Reading a minibinder interface through its side chains

Our target is a TetR/AcrR family transcriptional regulator C-terminal domain-containing protein from an unclassified Shimia, possibly just one domain of it: MTKDIGVMNAFMNGSRVLIGELMRSPDFASRVNKEFAFIDAPLAEFLTGAMACGQLKKSDPNVASDRLLALFKATIFVPLLTHETSVTAPENLQSVASESVDIFLRQFAVG

Our starting binder has 68 residues in three helices: SKRKKFMEKVYEELKEKKDLPLEDYKEIGSQLIVEGYKEIRDEMIDELKAAREGDEEFVKILEELRNQ

Predicted starting complex, target first:
């Protein structure tokens, strides 16, 4: 991954364009933030179901959803802001999500 | 919307499969996150492309991201 400049550039270039537009346009940022909020509700519903099934400790599912999604957002976006030539693997979105869920599960899973 | 339809499908399946192992919840959760991110990413790309459709390099950069 880190030795494939072509693949790294595609993810980094595109993602930095998106971040740049969020920083330059408050209206665009507001619309995007509202879209993330709509993902929070379905994720909270999913966590509510997992809690009702006894697989997760019961807690406020909206807070749990916010925390889970925040782990993913921070992992994806912070390196783009601080490392213009970052070696973060762009095809590892599933791995980033899985790691975010793993960290989350250490807090909320039963057993 | 596509997001609502996807979430309703996942929710209905969970109601029927109440004894899922923890690993299945991990897999479902990570899939929801990735699919949600990609939907927002693609909506952002579509909006930005429409705003600057004459800038061929800008459009190319965004389309390459869509294929990630």
């Amino acid at each position: 991954m880190t030795k494939d400049i072509g693949v790294m550039n595609a993810f980094m270039n595109g993602s930095r364009v998106l971040i740049g537009e969020l920083m330059r346009s408050p209206d665009f940022a507001s619309r995007v933030n509202k879209e993330f909020a709509f993902i929070d509700a379905p994720l909270a519903e999913f966590l509510t179901g997992a809690m009702a099934c006894g697989q997760l400790k019961k807690s406020d599912p909206n807070v749990a959803s916010d925390r889970l999604l925040a782990l993913f957002k921070a992992t994806i976006f912070v390196p783009l802001l601080t490392h213009e030539t970052s070696v973060t693997a762009p095809e590892n979105l599933q791995s980033v999500a899985s790691e975010s869920v793993d960290i989350f599960l250490r807090q909320f899973a039963v057993g | 919307s596509k997001r609502k339809k996807f979430m309703e499908k996942v929710y209905e399946e969970l109601k029927e499969k109440k004894d899922l192992p923890l690993e299945d919840y991990k897999e479902i959760g990570s899939q929801l996150i990735v699919e949600g991110y990609k939907e927002i990413r693609d909506e952002m790309i579509d909006e930005l492309k429409a705003a600057r459709e004459g800038d061929e390099e800008f459009v190319k950069i965004l389309e390459e991201l869509r294929n990630q």

The site is mostly helical and rich in nonpolar side chains. The binder's second helix runs across the target's Phe28, Phe36, Phe46, Phe72 and Phe77, with charged target residues such as Arg31, Glu35 and Asp102 nearby. Its third helix lies along the target's Phe11 to Leu18.

Nothing here is measured: every structure and every effect on binding is computed. We compare each step with the working design, the best so far, and keep only mutations that improve on it.

We begin with I61F, and predicted engagement of the target wanes. Ile61, in the binder's third helix, rests against the target's Asn13. The variant cannot be placed reliably, so we can only infer that a ring is too bulky there.

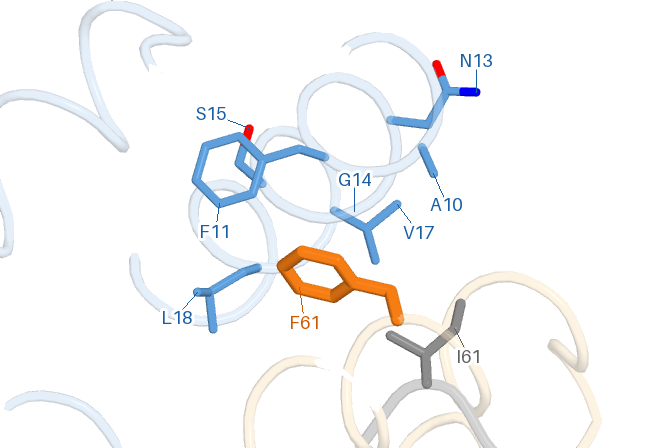
I61F near the target's Asn13, Gly14 and Val17, with the old side chain gray, the new one orange and target residues blue. Each close-up shows one of several predicted models, with close polar atoms joined by dashes; only those that persist from model to model count as bonds in the text.

For L65I, predicted binding is lower. The binder's Leu65 covers the target's Phe11, Gly14 and Leu18. The new arrangement is uncertain, but isoleucine branches closer to the backbone and may fit the shallow surface at that glycine less well.

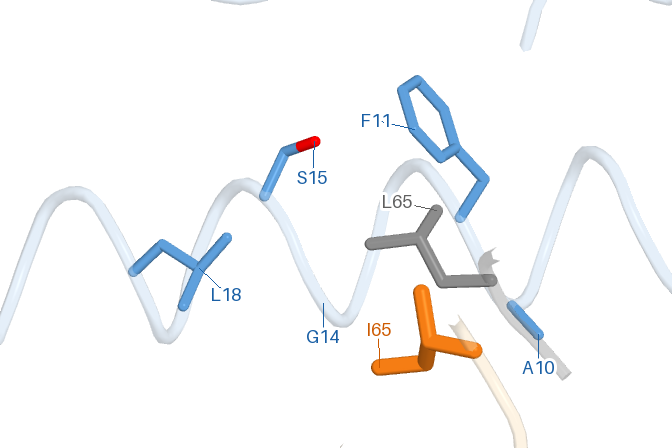
L65I beside the target's Phe11, Gly14 and Leu18.

K26L with M44Y leaves the modelled hold on the target much looser. In the second helix, Lys26 forms a salt bridge with the target's Asp102, while Met44 nestles among its Leu18, Leu22, Phe28 and Val32. Leucine has no charge and tyrosine lacks methionine's flexibility; with no dependable structure, we could suspect either.

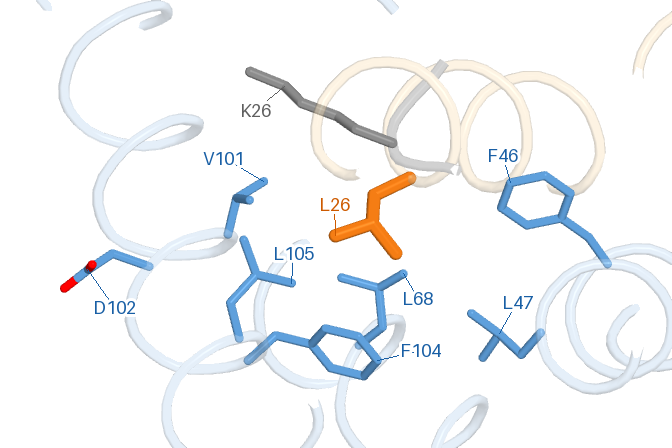
K26L with the target's Val101, Asp102 and Leu105.

Note that L62H is expected to weaken the complex. The binder's Leu62 leans on the target's Val17. We cannot say where histidine settles, but a polar ring is plausibly a poorer partner for valine.

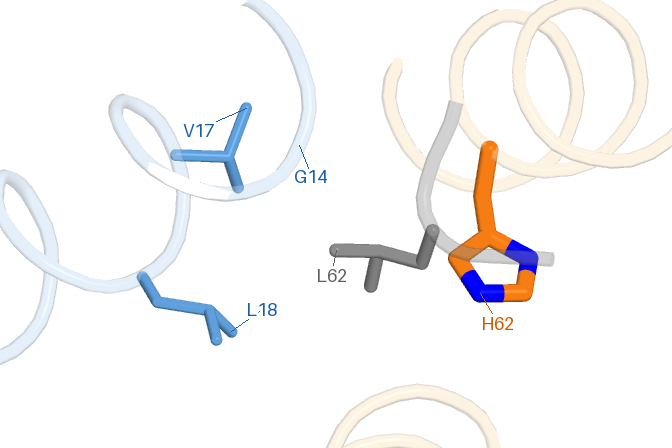
L62H laid onto the earlier design's pose, by the target's Val17 and Leu18.

Next come S30Q and E43Y, and the predicted verdict is a badly impaired binder. Its Ser30 hydrogen-bonds to the target's Gln94 and sits against Ala97, where glutamine may lack room. Tyrosine removes a like-charge pairing between the binder's Glu43 and the target's Glu35, but adds bulk. The complex is too uncertain to separate these effects.

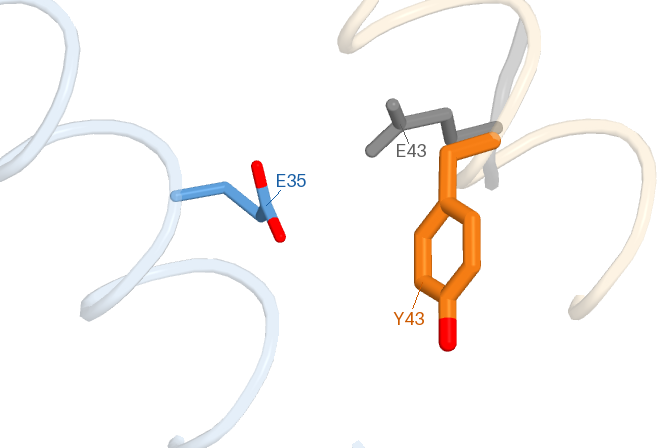
E43Y laid onto the earlier design's pose, next to the target's Glu35.

With I61L and L62I, computed engagement falls sharply. These third-helix residues touch the target's Asn13 and Val17, respectively. No convincing arrangement emerges, and since the swap preserves size and hydrophobicity, side-chain shape probably matters.

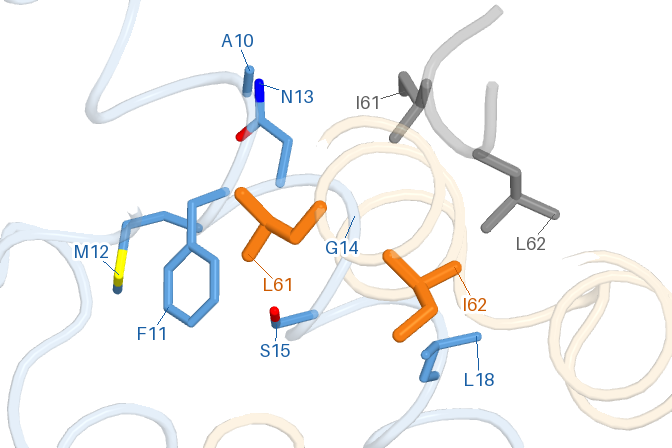
I61L and L62I laid onto the earlier design's pose, near the target's Asn13, Gly14 and Leu18.

For K18Y with D19Q, predicted binding is higher. At the end of the binder's first helix, Lys18 grazes the target's Cys53, and tyrosine merely brushes its Gln55. In the following loop, Asp19 has no lasting contact, whereas glutamine lies against that same Gln55. The longer, neutral side chain may explain the gain, though the mutations arrive together and other contacts shift too. Both enter the working design.

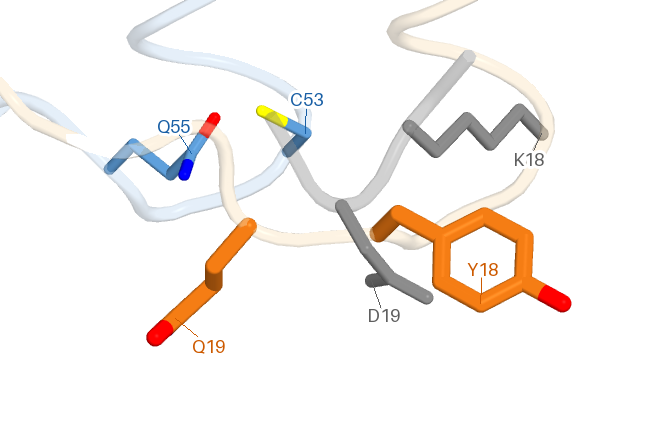
K18Y and D19Q beside the target's Cys53 and Gln55.

R3A with S30N leaves the predicted grip far looser. Arg3, in the binder's first helix, hydrogen-bonds to the backbone of the target's Ile39, which alanine's side chain cannot do. The binder's Ser30 fits against the target's Gln94, Ala97 and Ser98, so asparagine may crowd it. Without a trustworthy structure, neither can be singled out.

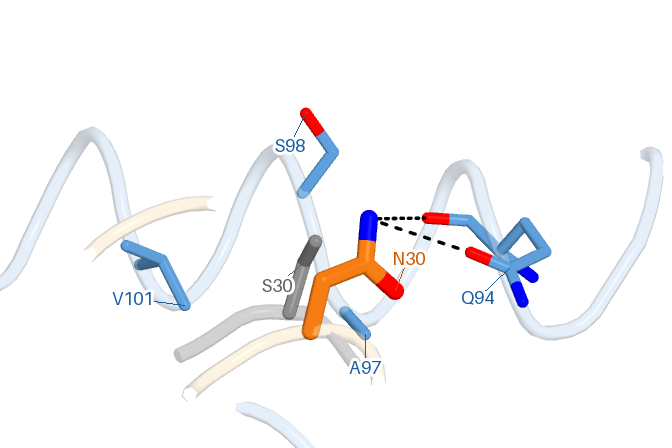
S30N among the target's Gln94, Ala97 and Ser98.

V34L with F58W is expected to weaken the complex greatly. The binder's Val34 meets the target's Leu93 and Gln94, and its Phe58 meets the target's Val17. Both replacements are larger, so crowding is a reasonable guess, although the variant's position is unresolved.

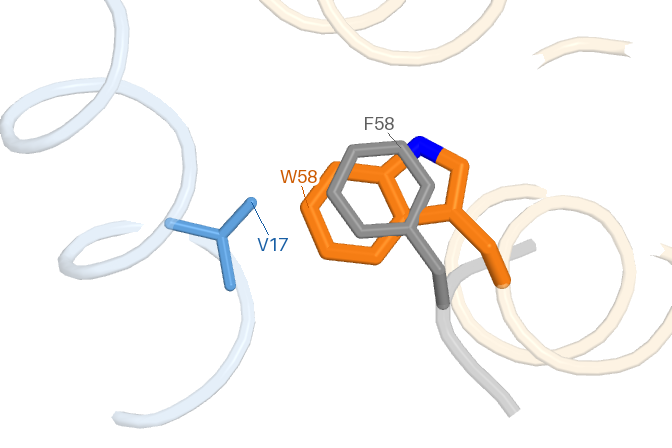
F58W laid onto the earlier design's pose, by the target's Val17.

Now take Y25F, where the predicted verdict is an improved binder. Tyr25, early in the second helix, touches the target's Phe46, Ala50 and Gln55. Phenylalanine gives up Ala50 but adds Leu56, Val101 and Leu105. Losing the hydroxyl apparently lets the ring settle into this nonpolar pocket, and the binder's Lys26 regains its salt bridge to the target's Asp102. We carry Phe25 forward.

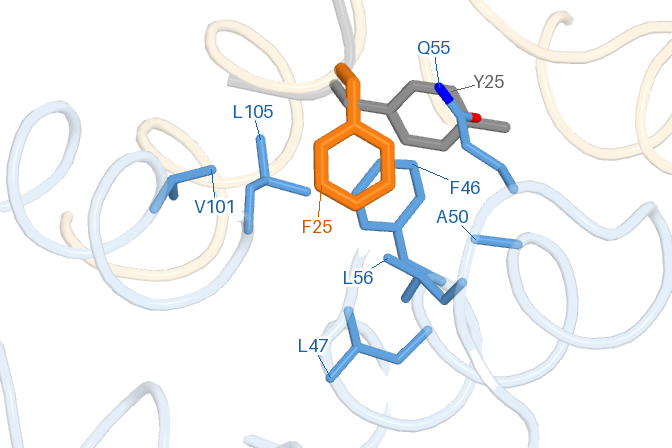
Y25F with the target's Phe46, Leu56, Val101 and Leu105.

With Q19G and F25Y, modelled engagement drops steeply. The binder's Gln19 lies on the target's Gln55 and hydrogen-bonds to the backbone of Gly54; glycine only skims that region. Tyrosine again misses the target's Leu56, Val101 and Leu105. The drop exceeds what Y25F gained, suggesting that losing glutamine also costs something.

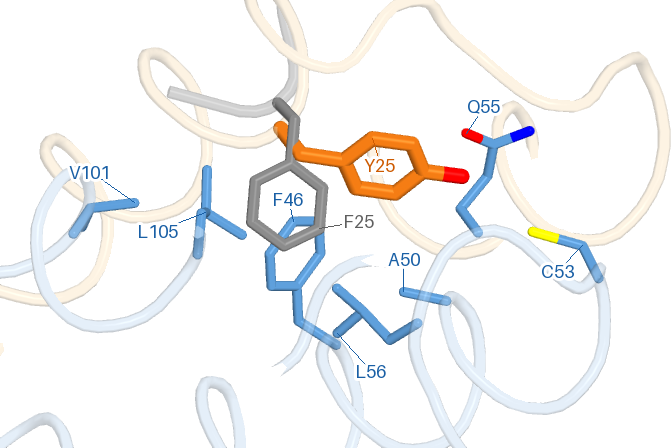
F25Y with the target's Phe46, Ala50, Gln55 and Leu56.

For Q19D with M44Y, predicted binding is much lower. Aspartate loses the hydrogen bond to the target's Gly54 and hardly reaches Gln55. Tyrosine trades methionine's contacts with the target's Leu18, Leu22 and Phe36 for Arg31, Glu35 and a hydrogen bond to the Val32 backbone. The ring seems to swing toward the polar rim, though either mutation could be responsible for the loss.

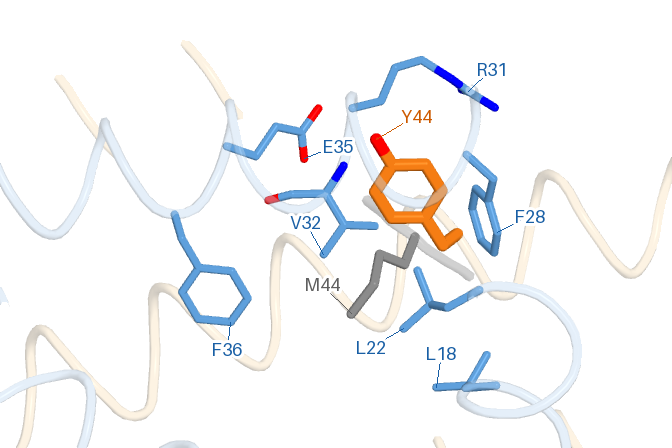
M44Y among the target's Phe28, Arg31, Val32 and Glu35.

I33T with E39A leaves the computed hold far looser. Midway along the second helix, Ile33 sits among the target's Leu68, Leu69, Phe72 and Ala97, while Glu39 touches the target's Ile39. A smaller, polar threonine should suit that greasy pocket poorly, but the variant has no reliable placement and alanine may contribute.

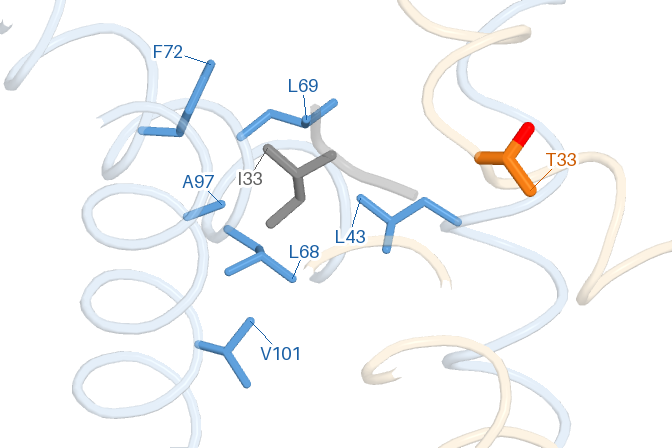
I33T laid onto the earlier design's pose, among the target's Leu68, Leu69, Phe72 and Ala97.

Note that Y37Q is expected to weaken the complex severely. The binder's Tyr37 presses against the target's Phe72, Phe77 and Leu93. The new contacts are unknown, but an amide probably cannot replace a broad ring in this aromatic cluster.

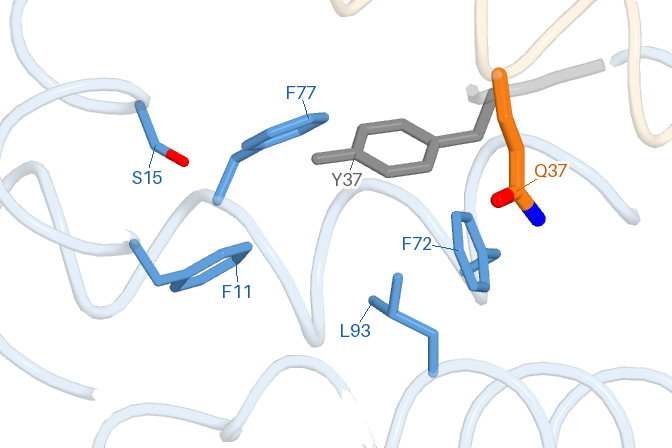
Y37Q laid onto the earlier design's pose, near the target's Phe72, Phe77 and Leu93.

Now we have M44Y alone, and the predicted verdict is a heavily impaired binder. Methionine reaches the target's Leu18, Leu22, Phe28, Val32 and Phe36; tyrosine keeps only Leu22. Farther away, the binder's Gln19 and Phe25 both leave the target's Gln55. This mutation suffices for a large loss, perhaps because a rigid ring cannot follow the pocket and shifts the binder.

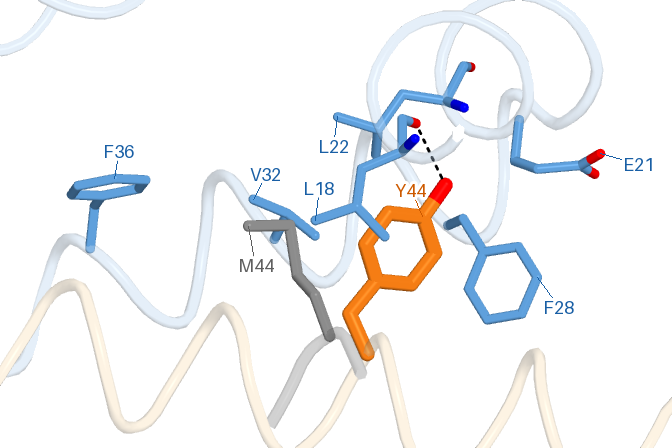
M44Y with the target's Leu18, Leu22, Phe28, Val32 and Phe36.

With Y11F and K26L, predicted engagement wanes dramatically. Tyr11, in the binder's first helix, scarcely contacts the target's Glu45, whereas Lys26 pairs with the target's Asp102. That makes the lost charge the likelier cause, but the structure is uncertain and K26L has not appeared alone.

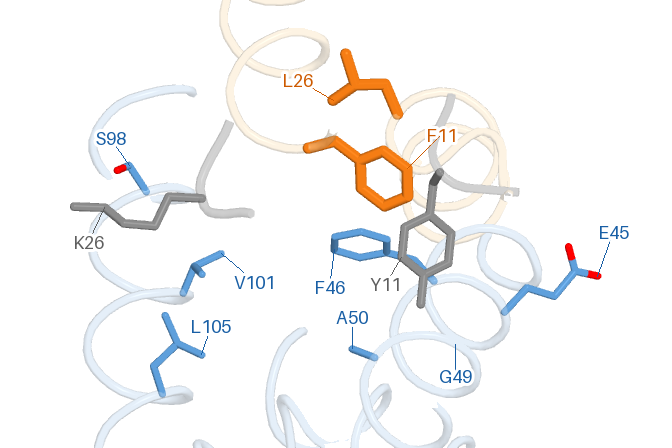
Y11F and K26L laid onto the earlier design's pose, near the target's Glu45, Phe46, Val101 and Leu105.

For I40K with E43K, predicted binding is higher. Lys40 keeps isoleucine's contacts with the target's Phe36 and Ile39 and adds a salt bridge to its Asp40, despite approaching its positive Lys73. The binder's residue 43 moves from the target's Phe36 to Glu35, without forming a salt bridge. Positive charge seems to suit this acidic stretch, though we cannot divide the credit. We keep both.

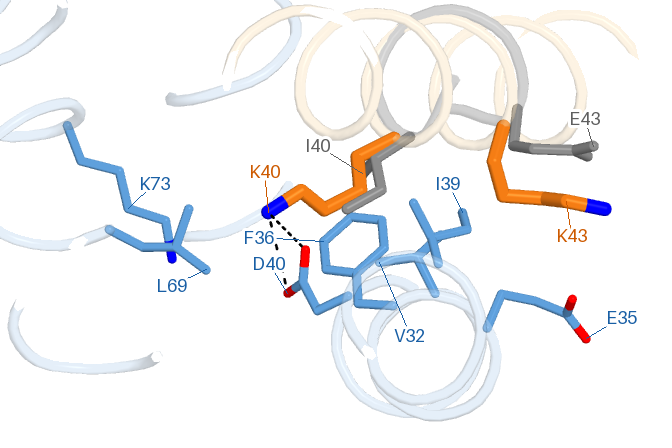
I40K and E43K with the target's Glu35, Phe36, Asp40 and Lys73.

The best design overall carries K18Y, D19Q, Y25F, I40K and E43K. Its interface is modelled with confidence, and it is predicted to bind far better than the start: SKRKKFMEKVYEELKEKYQLPLEDFKEIGSQLIVEGYKEKRDKMIDELKAAREGDEEFVKILEELRNQ

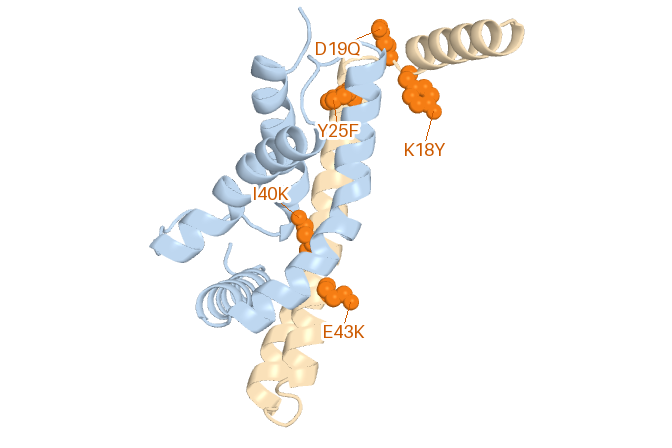
The whole final complex, target pale blue and binder pale orange, with side chains that differ from the start as orange spheres.

So what does this target want? The predictions favor a closely fitted nonpolar face on the binder's second helix: phenylalanine at 25 by the target's Phe46 and Leu56, tyrosine at 37 by its Phe72 and Phe77, and flexible methionine at 44 by its Leu22 and Phe28. They also favor keeping the binder's Ile61, Leu62 and Leu65 on the third helix.

On evidence from paired mutations, they favor isoleucine at binder position 33, small serine at 30, glutamine at 19, and lysines at 26, 40 and 43, facing the target's Asp102, Asp40 and Glu35. They argue against a hydroxyl on the ring at 25, tyrosine at 44, polar replacements for the nonpolar contacts, and extra bulk or altered branching along the third helix.